# Editing a nanobody against a Rhizobium DUF86 protein

The target was a DUF86 domain-containing protein from Rhizobium: MSHGVITEIREARKVLLTLSIKDRELLVRRIVDEIHAVRNNDLSNGLFANSAGFDHLIAHTYDTIPSIARMDDENFGIVLDQFAELLNTVASILRGQPTVLH

The starting nanobody, numbered sequentially rather than by an antibody scheme: QLQLVESGGGLVQAGGSLRLSCTASGSTDSMGWFRQGPGKEREFVAVIARSTGITYYVDSVKGRFTISRDNAKNTLYLQMNSLKSEDTAVYYCAALKSEYDSDSFYWGKGTRVTVSS

A model of the two together, with the target as the first chain:
């Protein structure tokens, strides 16, 4: 699931000039929804049970979607890169954990 | 290939401290530490993001371990305080090469930490 959103970020990063403010709002919402979904799955697994920095990022991002979408292209691109790093980091941590054997 | 070389492992008494280091052969995105105790599966310990500096820790080490990095030196650190026997493990450095190009960590060979009672 996170791989698909990371790919979407990469493609958006290439074509920033074509993205309307509404396109940017929808993209950021999909990103933070994915981060939130990963966090919720981790609460069940207990891997990051007390991750205040992660939870703060999620809450702050939801609150500031319109502001993020209205950034200039350079700053919006930087924010996209930071989101991609976060998603890839969490995906890699989860994949690095042992799977349950059947 | 990205190469990661850990150092700083050793024998320490419970309650003691160790500082692990890991030098990467080139620039990385997120870097972190995993460990594998005797007869156990590898587990996540801590990670730090390159750009934001956001850190995550497994609950069992929070407040005792501190992850940090020096991006200019491509070097990752783990300060381990108040060590317990359950912290005995081989500690592996891990790194993402790029936020867009890899969905898994690259791994070092590990450094052994033994905490005696």
């Amino acid at each position: 699931m996170s791989h698909g959103v990371i790919t979407e970020i990469r493609e958006a990063r290439k074509v920033l000039l074509t993205l309307s403010i509404k396109d940017r709002e929808l993209l950021v919402r999909r990103i933070v929804d994915e981060i939130h979904a990963v966090r919720n799955n981790d609460l069940s697994n207990g891997l990051f049970a007390n991750s205040a920095g992660f939870d703060h990022l999620i809450a702050h991002t939801y609150d500031t979607i319109p502001s993020i979408a209205r950034m200039d292209d350079e700053n919006f691109g930087i924010v996209l890169d930071q989101f991609a790093e976060l998603l890839n980091t969490v995906a890699s941590i989860l994949r690095g954990q042992p799977t349950v054997l059947h | 290939q990205l190469q990661l070389v850990e150092s700083g492992g050793g024998l320490v008494q419970a309650g003691g401290s160790l500082r692990l280091s890991c030098t990467a052969s080139g620039s990385t995105d997120s870097m972190g530490w995993f460990r594998q105790g005797p007869g156990k599966e590898r587990e996540f310990v801590a990670v730090i993001a390159r750009s934001t500096g956001i850190t995550y820790y497994v609950d069992s080490v929070k407040g005792r371990f501190t992850i940090s990095r020096d991006n200019a030196k491509n070097t990752l650190y783990l300060q381990m305080n108040s060590l317990k026997s359950e912290d005995t493990a081989v500690y592996y450095c891990a790194a993402l090469k790029s936020e867009y190009d890899s969905d898994s960590f690259y791994w070092g060979k590990g450094t052994r930490v033994t905490v005696s009672s």

Every structure and every effect on binding described here was predicted by computer, not measured.

1. Tyr100Asp made predicted binding far weaker than in the starting design, which remained the reference. The binder's tyrosine had rested against target Ile9, Arg10, Asp81 and Ala84 and hydrogen-bonded to Asp81. The variant could not be placed reliably, perhaps because aspartate removed the ring and brought negative charge near that acid.

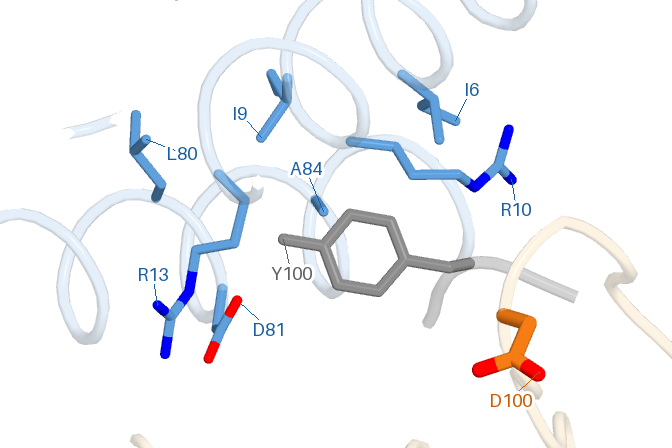
Tyr100Asp near target Ile9, Arg10, Asp81 and Ala84, with the old side chain gray, the new one orange and target residues blue. In every panel, a dashed line is a polar contact in that particular model; the discussion ignores those that don't recur across predictions.

2. Leu96Phe was predicted to be severely damaging. Leucine had lain against target Asn88 and Thr89, whereas phenylalanine left the binding arrangement uncertain. A rigid, bulkier ring may have fitted this helix surface poorly.

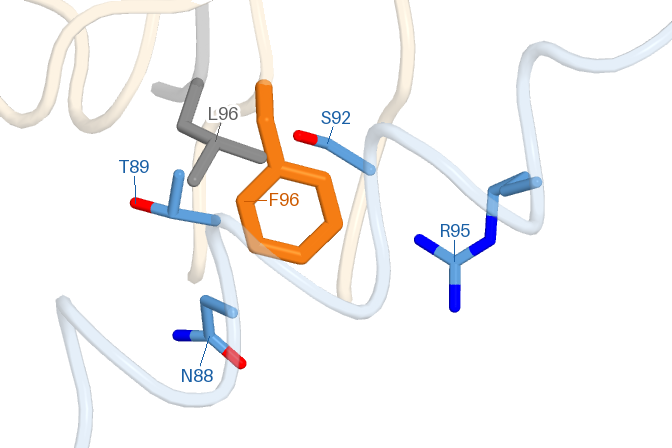
Leu96Phe beside target Asn88, Thr89 and Ser92.

3. Tyr56Phe strengthened predicted binding and became part of the reference. The ring kept its contacts with the target's Phe48, Ser51 and Phe54 and also reached Leu86 and Val90. Removing the hydroxyl probably let it settle into this largely hydrophobic patch without the cost of burying a polar group.

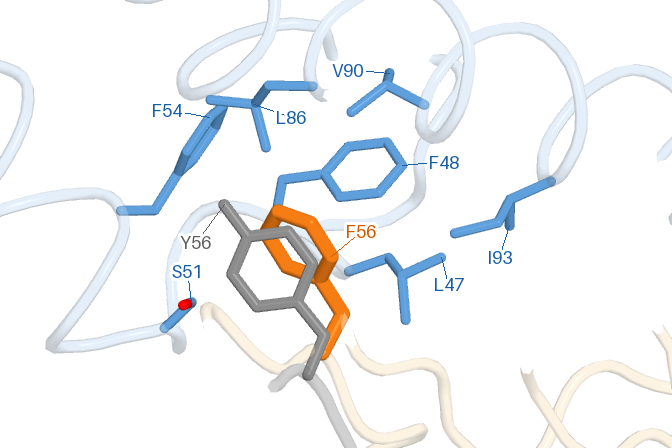
Tyr56Phe among target Phe48, Phe54, Leu86 and Val90.

4. With Ser51Tyr and Tyr100Val, the nanobody was expected to be a much weaker binder. Its Ser51 had hydrogen-bonded to target Glu85, and Tyr100 had spanned two target helices. No dependable complex emerged. Valine's short reach was a plausible cause, although the two edits could not be separated.

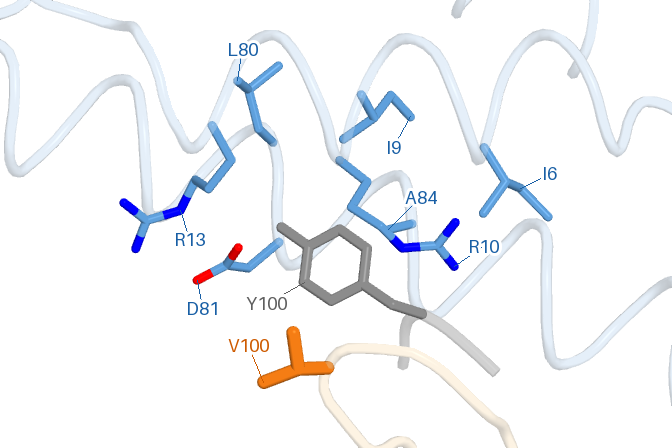
Tyr100Val near target Ile9, Arg10 and Asp81.

5. Phe56Tyr with Leu96Lys sharply weakened predicted binding. The pair returned a hydroxyl to the hydrophobic patch and put a charge where leucine had touched target Ser92 in the reference. Either could have made shedding water more costly, but there was no trustworthy structure to check.

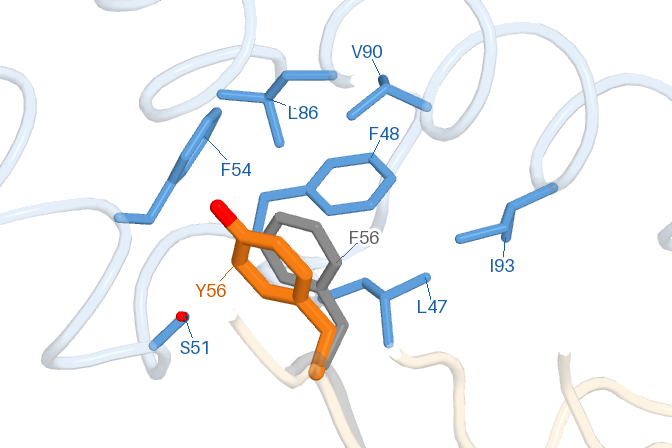
Phe56Tyr among target Phe48, Leu86 and Val90.

6. Ser30Thr and Ser51Phe together were predicted to be damaging. Both positions lost side-chain hydrogen bonds to target Glu85 while keeping backbone ones. Thr30 still bonded to target Thr89, and Phe51 leaned on target Gln82 and Glu85. Elsewhere, binder Asp103 gained a salt bridge to target Arg95, while binder Lys62 lost its bond to target Asn50. These mixed changes offered no single explanation.

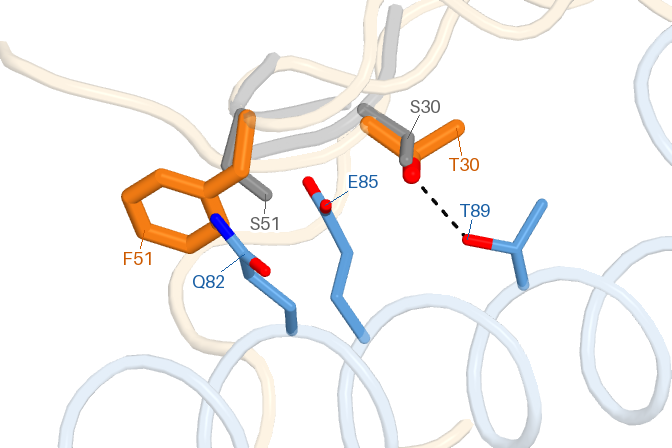
Ser30Thr and Ser51Phe beside target Gln82, Glu85 and Thr89.

7. Combining Tyr100Leu and Ser102Glu left predicted binding far weaker, with no reliable placement. Leucine could not reproduce tyrosine's hydrogen bond to target Asp81. Glutamate added charge where serine had made a backbone hydrogen bond with target Asn88. Either edit might have been responsible.

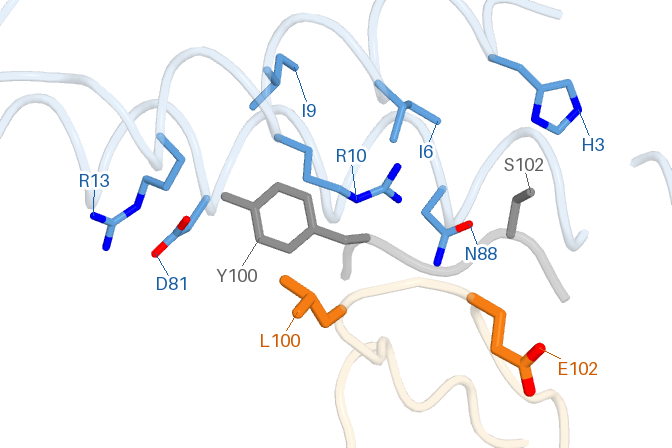
Tyr100Leu and Ser102Glu near target Arg10, Asp81 and Asn88.

8. Ser102Thr was predicted to be tolerated, but it only roughly matched the reference and was not kept. Threonine gave up the backbone bond with target Asn88 for one with Arg95, touched the target's His3 and Ile6, and hydrogen-bonded to His3. Binder Phe56 meanwhile lost contact with target Ser51. Gains and losses apparently balanced.

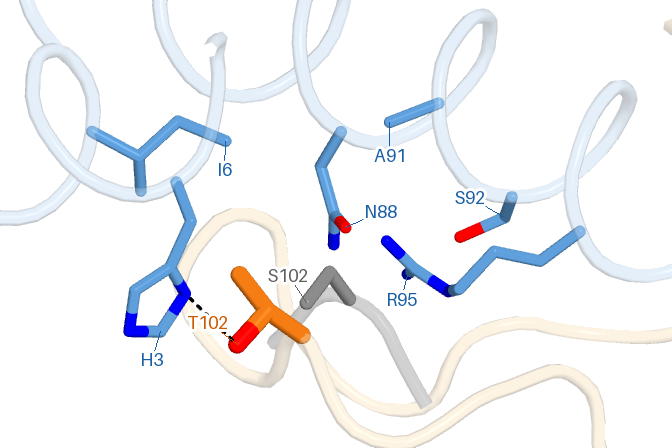
Ser102Thr among target His3, Ile6, Asn88 and Arg95.

9. Ser51Gln plus Tyr100Leu gave what was expected to be a far weaker binder. The old residues had hydrogen-bonded to target Glu85 and Asp81, respectively, and the new contacts were too uncertain to read. Suspicion again fell on losing tyrosine, though glutamine could have contributed.

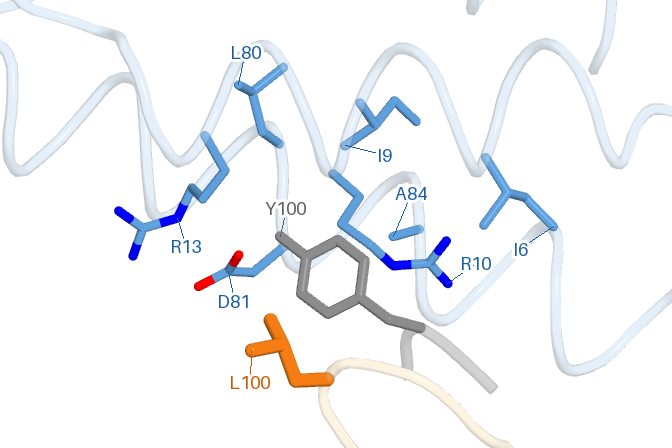
Tyr100Leu near target Ile9, Arg10, Asp81 and Ala84.

10. Ser102Gly and Asp103Ser were predicted to be highly damaging as a pair. Ser102 had made a backbone bond with target Asn88, while Asp103 had only grazed target Ser92 and Arg95. The variant found no convincing fit, possibly because glycine loosened the binder's loop or aspartate had helped to shape it.

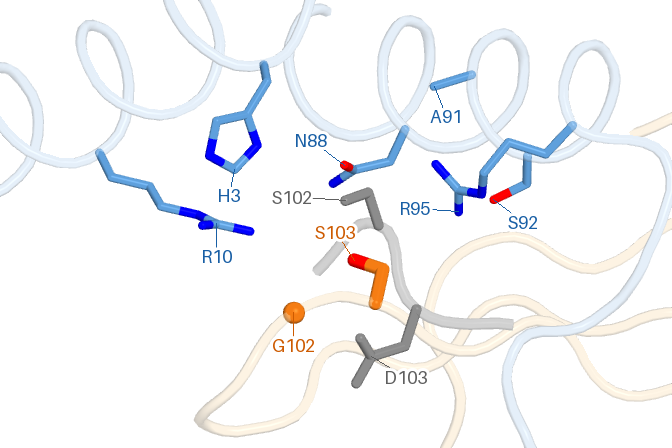
Ser102Gly and Asp103Ser beside target Asn88, Ser92 and Arg95.

11. After Leu96Val and Ser104Gln, predicted binding was much weaker and the complex was poorly defined. The shorter valine may have failed to reach target Ser92 as leucine had. Alternatively, glutamine may have crowded a spot where serine had merely brushed target Arg95.

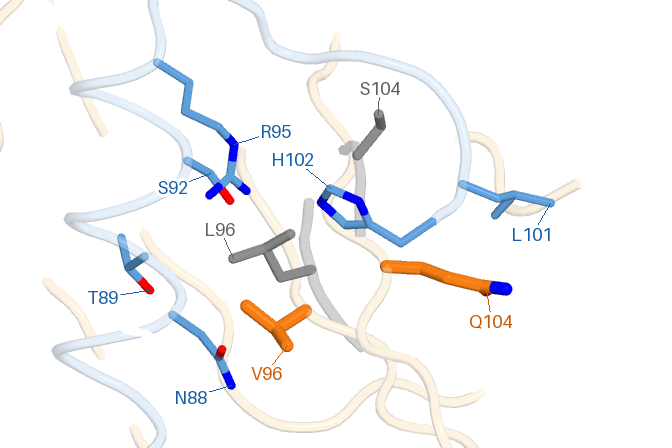
Leu96Val and Ser104Gln near target Asn88, Ser92 and Arg95.

12. Asp101Gln greatly weakened predicted binding. Aspartate had made only glancing contact with target Arg10 and Asn88, and the variant could not be positioned with confidence. The contacts did not explain so large a loss, though a role in holding the loop's shape was possible.

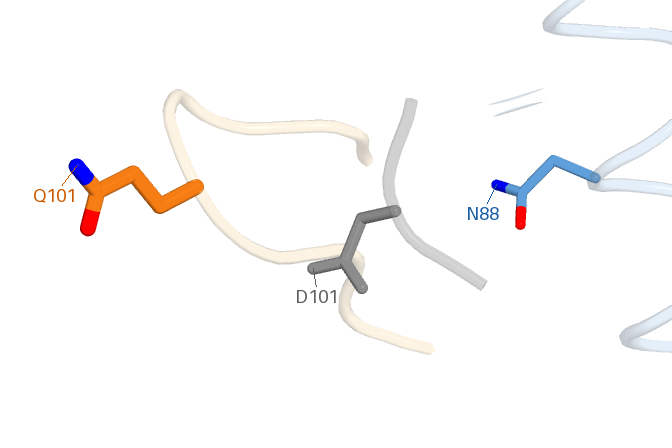
Asp101Gln beside target Asn88.

13. The Ser98Gln variant was expected to be a weaker binder. Serine had scarcely reached target Asn88, whereas glutamine hydrogen-bonded to it and to the backbone of target Asp81 and Glu85. However, the nanobody shifted, separating its Thr52 from target Gln82, its Lys62 from target Asn50 and its Leu96 from target Ser92. The local gains seemingly came at the expense of the wider fit.

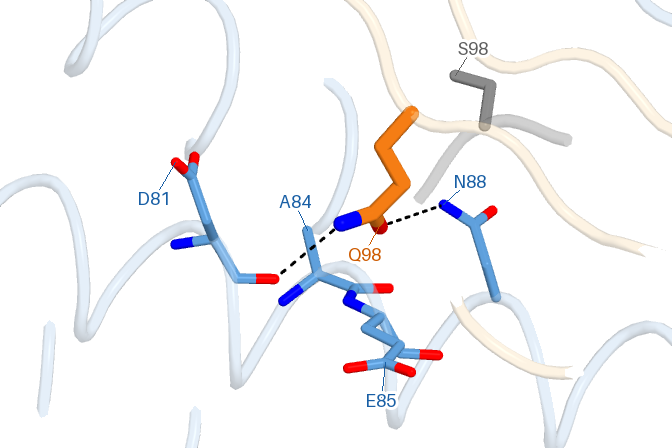
Ser98Gln among target Asp81, Ala84, Glu85 and Asn88.

14. Ser102Asp was predicted to be very damaging. The backbone bond with target Asn88 disappeared, and binder Tyr100 and Phe44 lost contact with target Ile9 and Gln97, respectively. Threonine had given up the same bond without harm, so aspartate's charge or its lack of replacement contacts was the likelier problem.

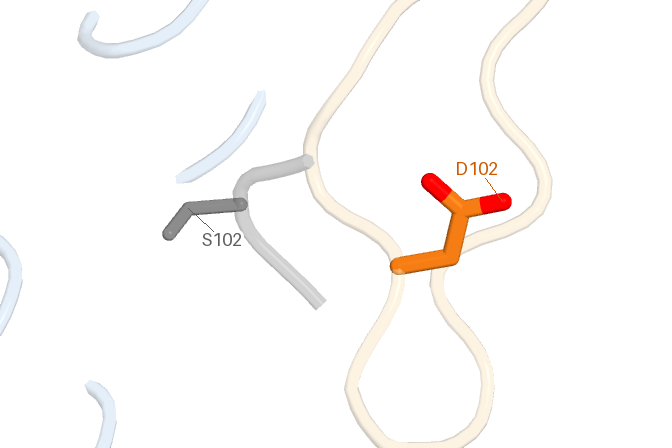
Ser102Asp on the binder, with no target residue near enough to be drawn.

15. Arg50Lys with Ser51Lys was predicted to be advantageous, and both entered the reference. Each position kept its backbone bond with target Glu85. Lys51 lost serine's side-chain bond but lay along target Asp81, Gln82 and Glu85, while binder Ala49 and Thr52 gained contacts with Glu85 and Ser30 lost a hydrogen bond to it. A long, positive side chain plausibly suited this acidic stretch, although neither edit was tested alone.

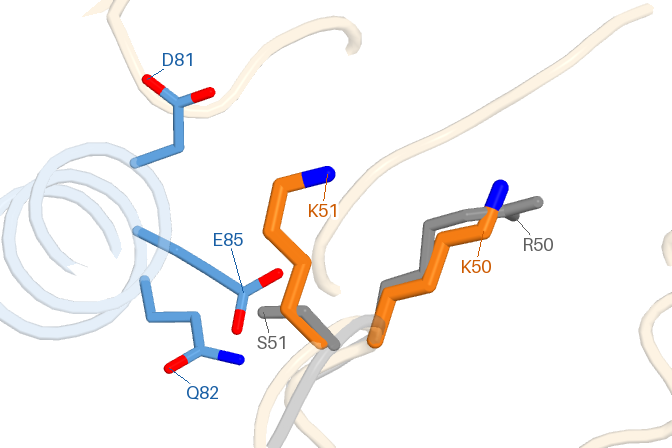
Arg50Lys and Ser51Lys beside target Asp81, Gln82 and Glu85.

16. Ser102Thr and Phe105Leu made predicted binding stronger, and both were kept. Serine had only skimmed the target in the reference, but threonine met target His3 and Ile6 and formed a backbone bond with Arg95, as did binder Asp101. Leu105 retained contact with target Ser92 but not Ile93. Since Ser102Thr alone had been neutral in an earlier reference, the gain could have come from leucine, from the pairing or from the changed background.

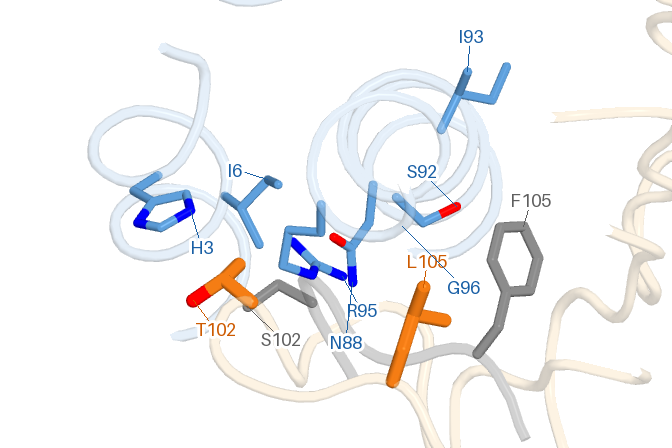
Ser102Thr and Phe105Leu among target His3, Ile6, Ser92, Ile93 and Arg95.

The best design carried Arg50Lys, Ser51Lys, Tyr56Phe, Ser102Thr and Phe105Leu. Its complex was modelled with confidence, and it was expected to be a far stronger binder than the start. Its sequence was: QLQLVESGGGLVQAGGSLRLSCTASGSTDSMGWFRQGPGKEREFVAVIAKKTGITFYVDSVKGRFTISRDNAKNTLYLQMNSLKSEDTAVYYCAALKSEYDTDSLYWGKGTRVTVSS

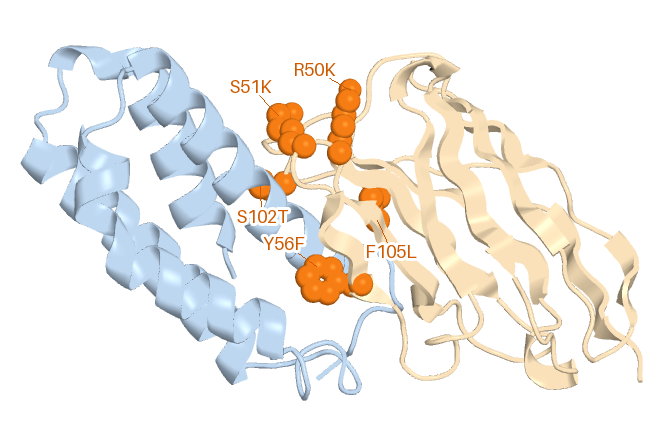
The whole final complex, with the target pale blue, the binder pale orange and side chains that differ from the start as orange spheres.

Against this target, the predictions favored two aromatic anchors with different chemistry. Binder position 56 did better with phenylalanine against the hydrophobic patch of target Phe48, Leu86 and Val90. Position 100 did best with tyrosine, which could both cover target Ile9 and Arg10 and hydrogen-bond to Asp81. The predictions also favored leucine at binder position 96, lysines at 50 and 51 as a pair beside the acidic helix face, and Thr102 together with Leu105.

They disfavored every variant that replaced binder Tyr100 or Leu96, as well as glutamine at 98 or 101 and aspartate at 102. Ser98 and Asp101 were best left alone even when they hardly touched the target, and extra hydrogen bonds brought no predicted benefit when the rest of the interface shifted with them.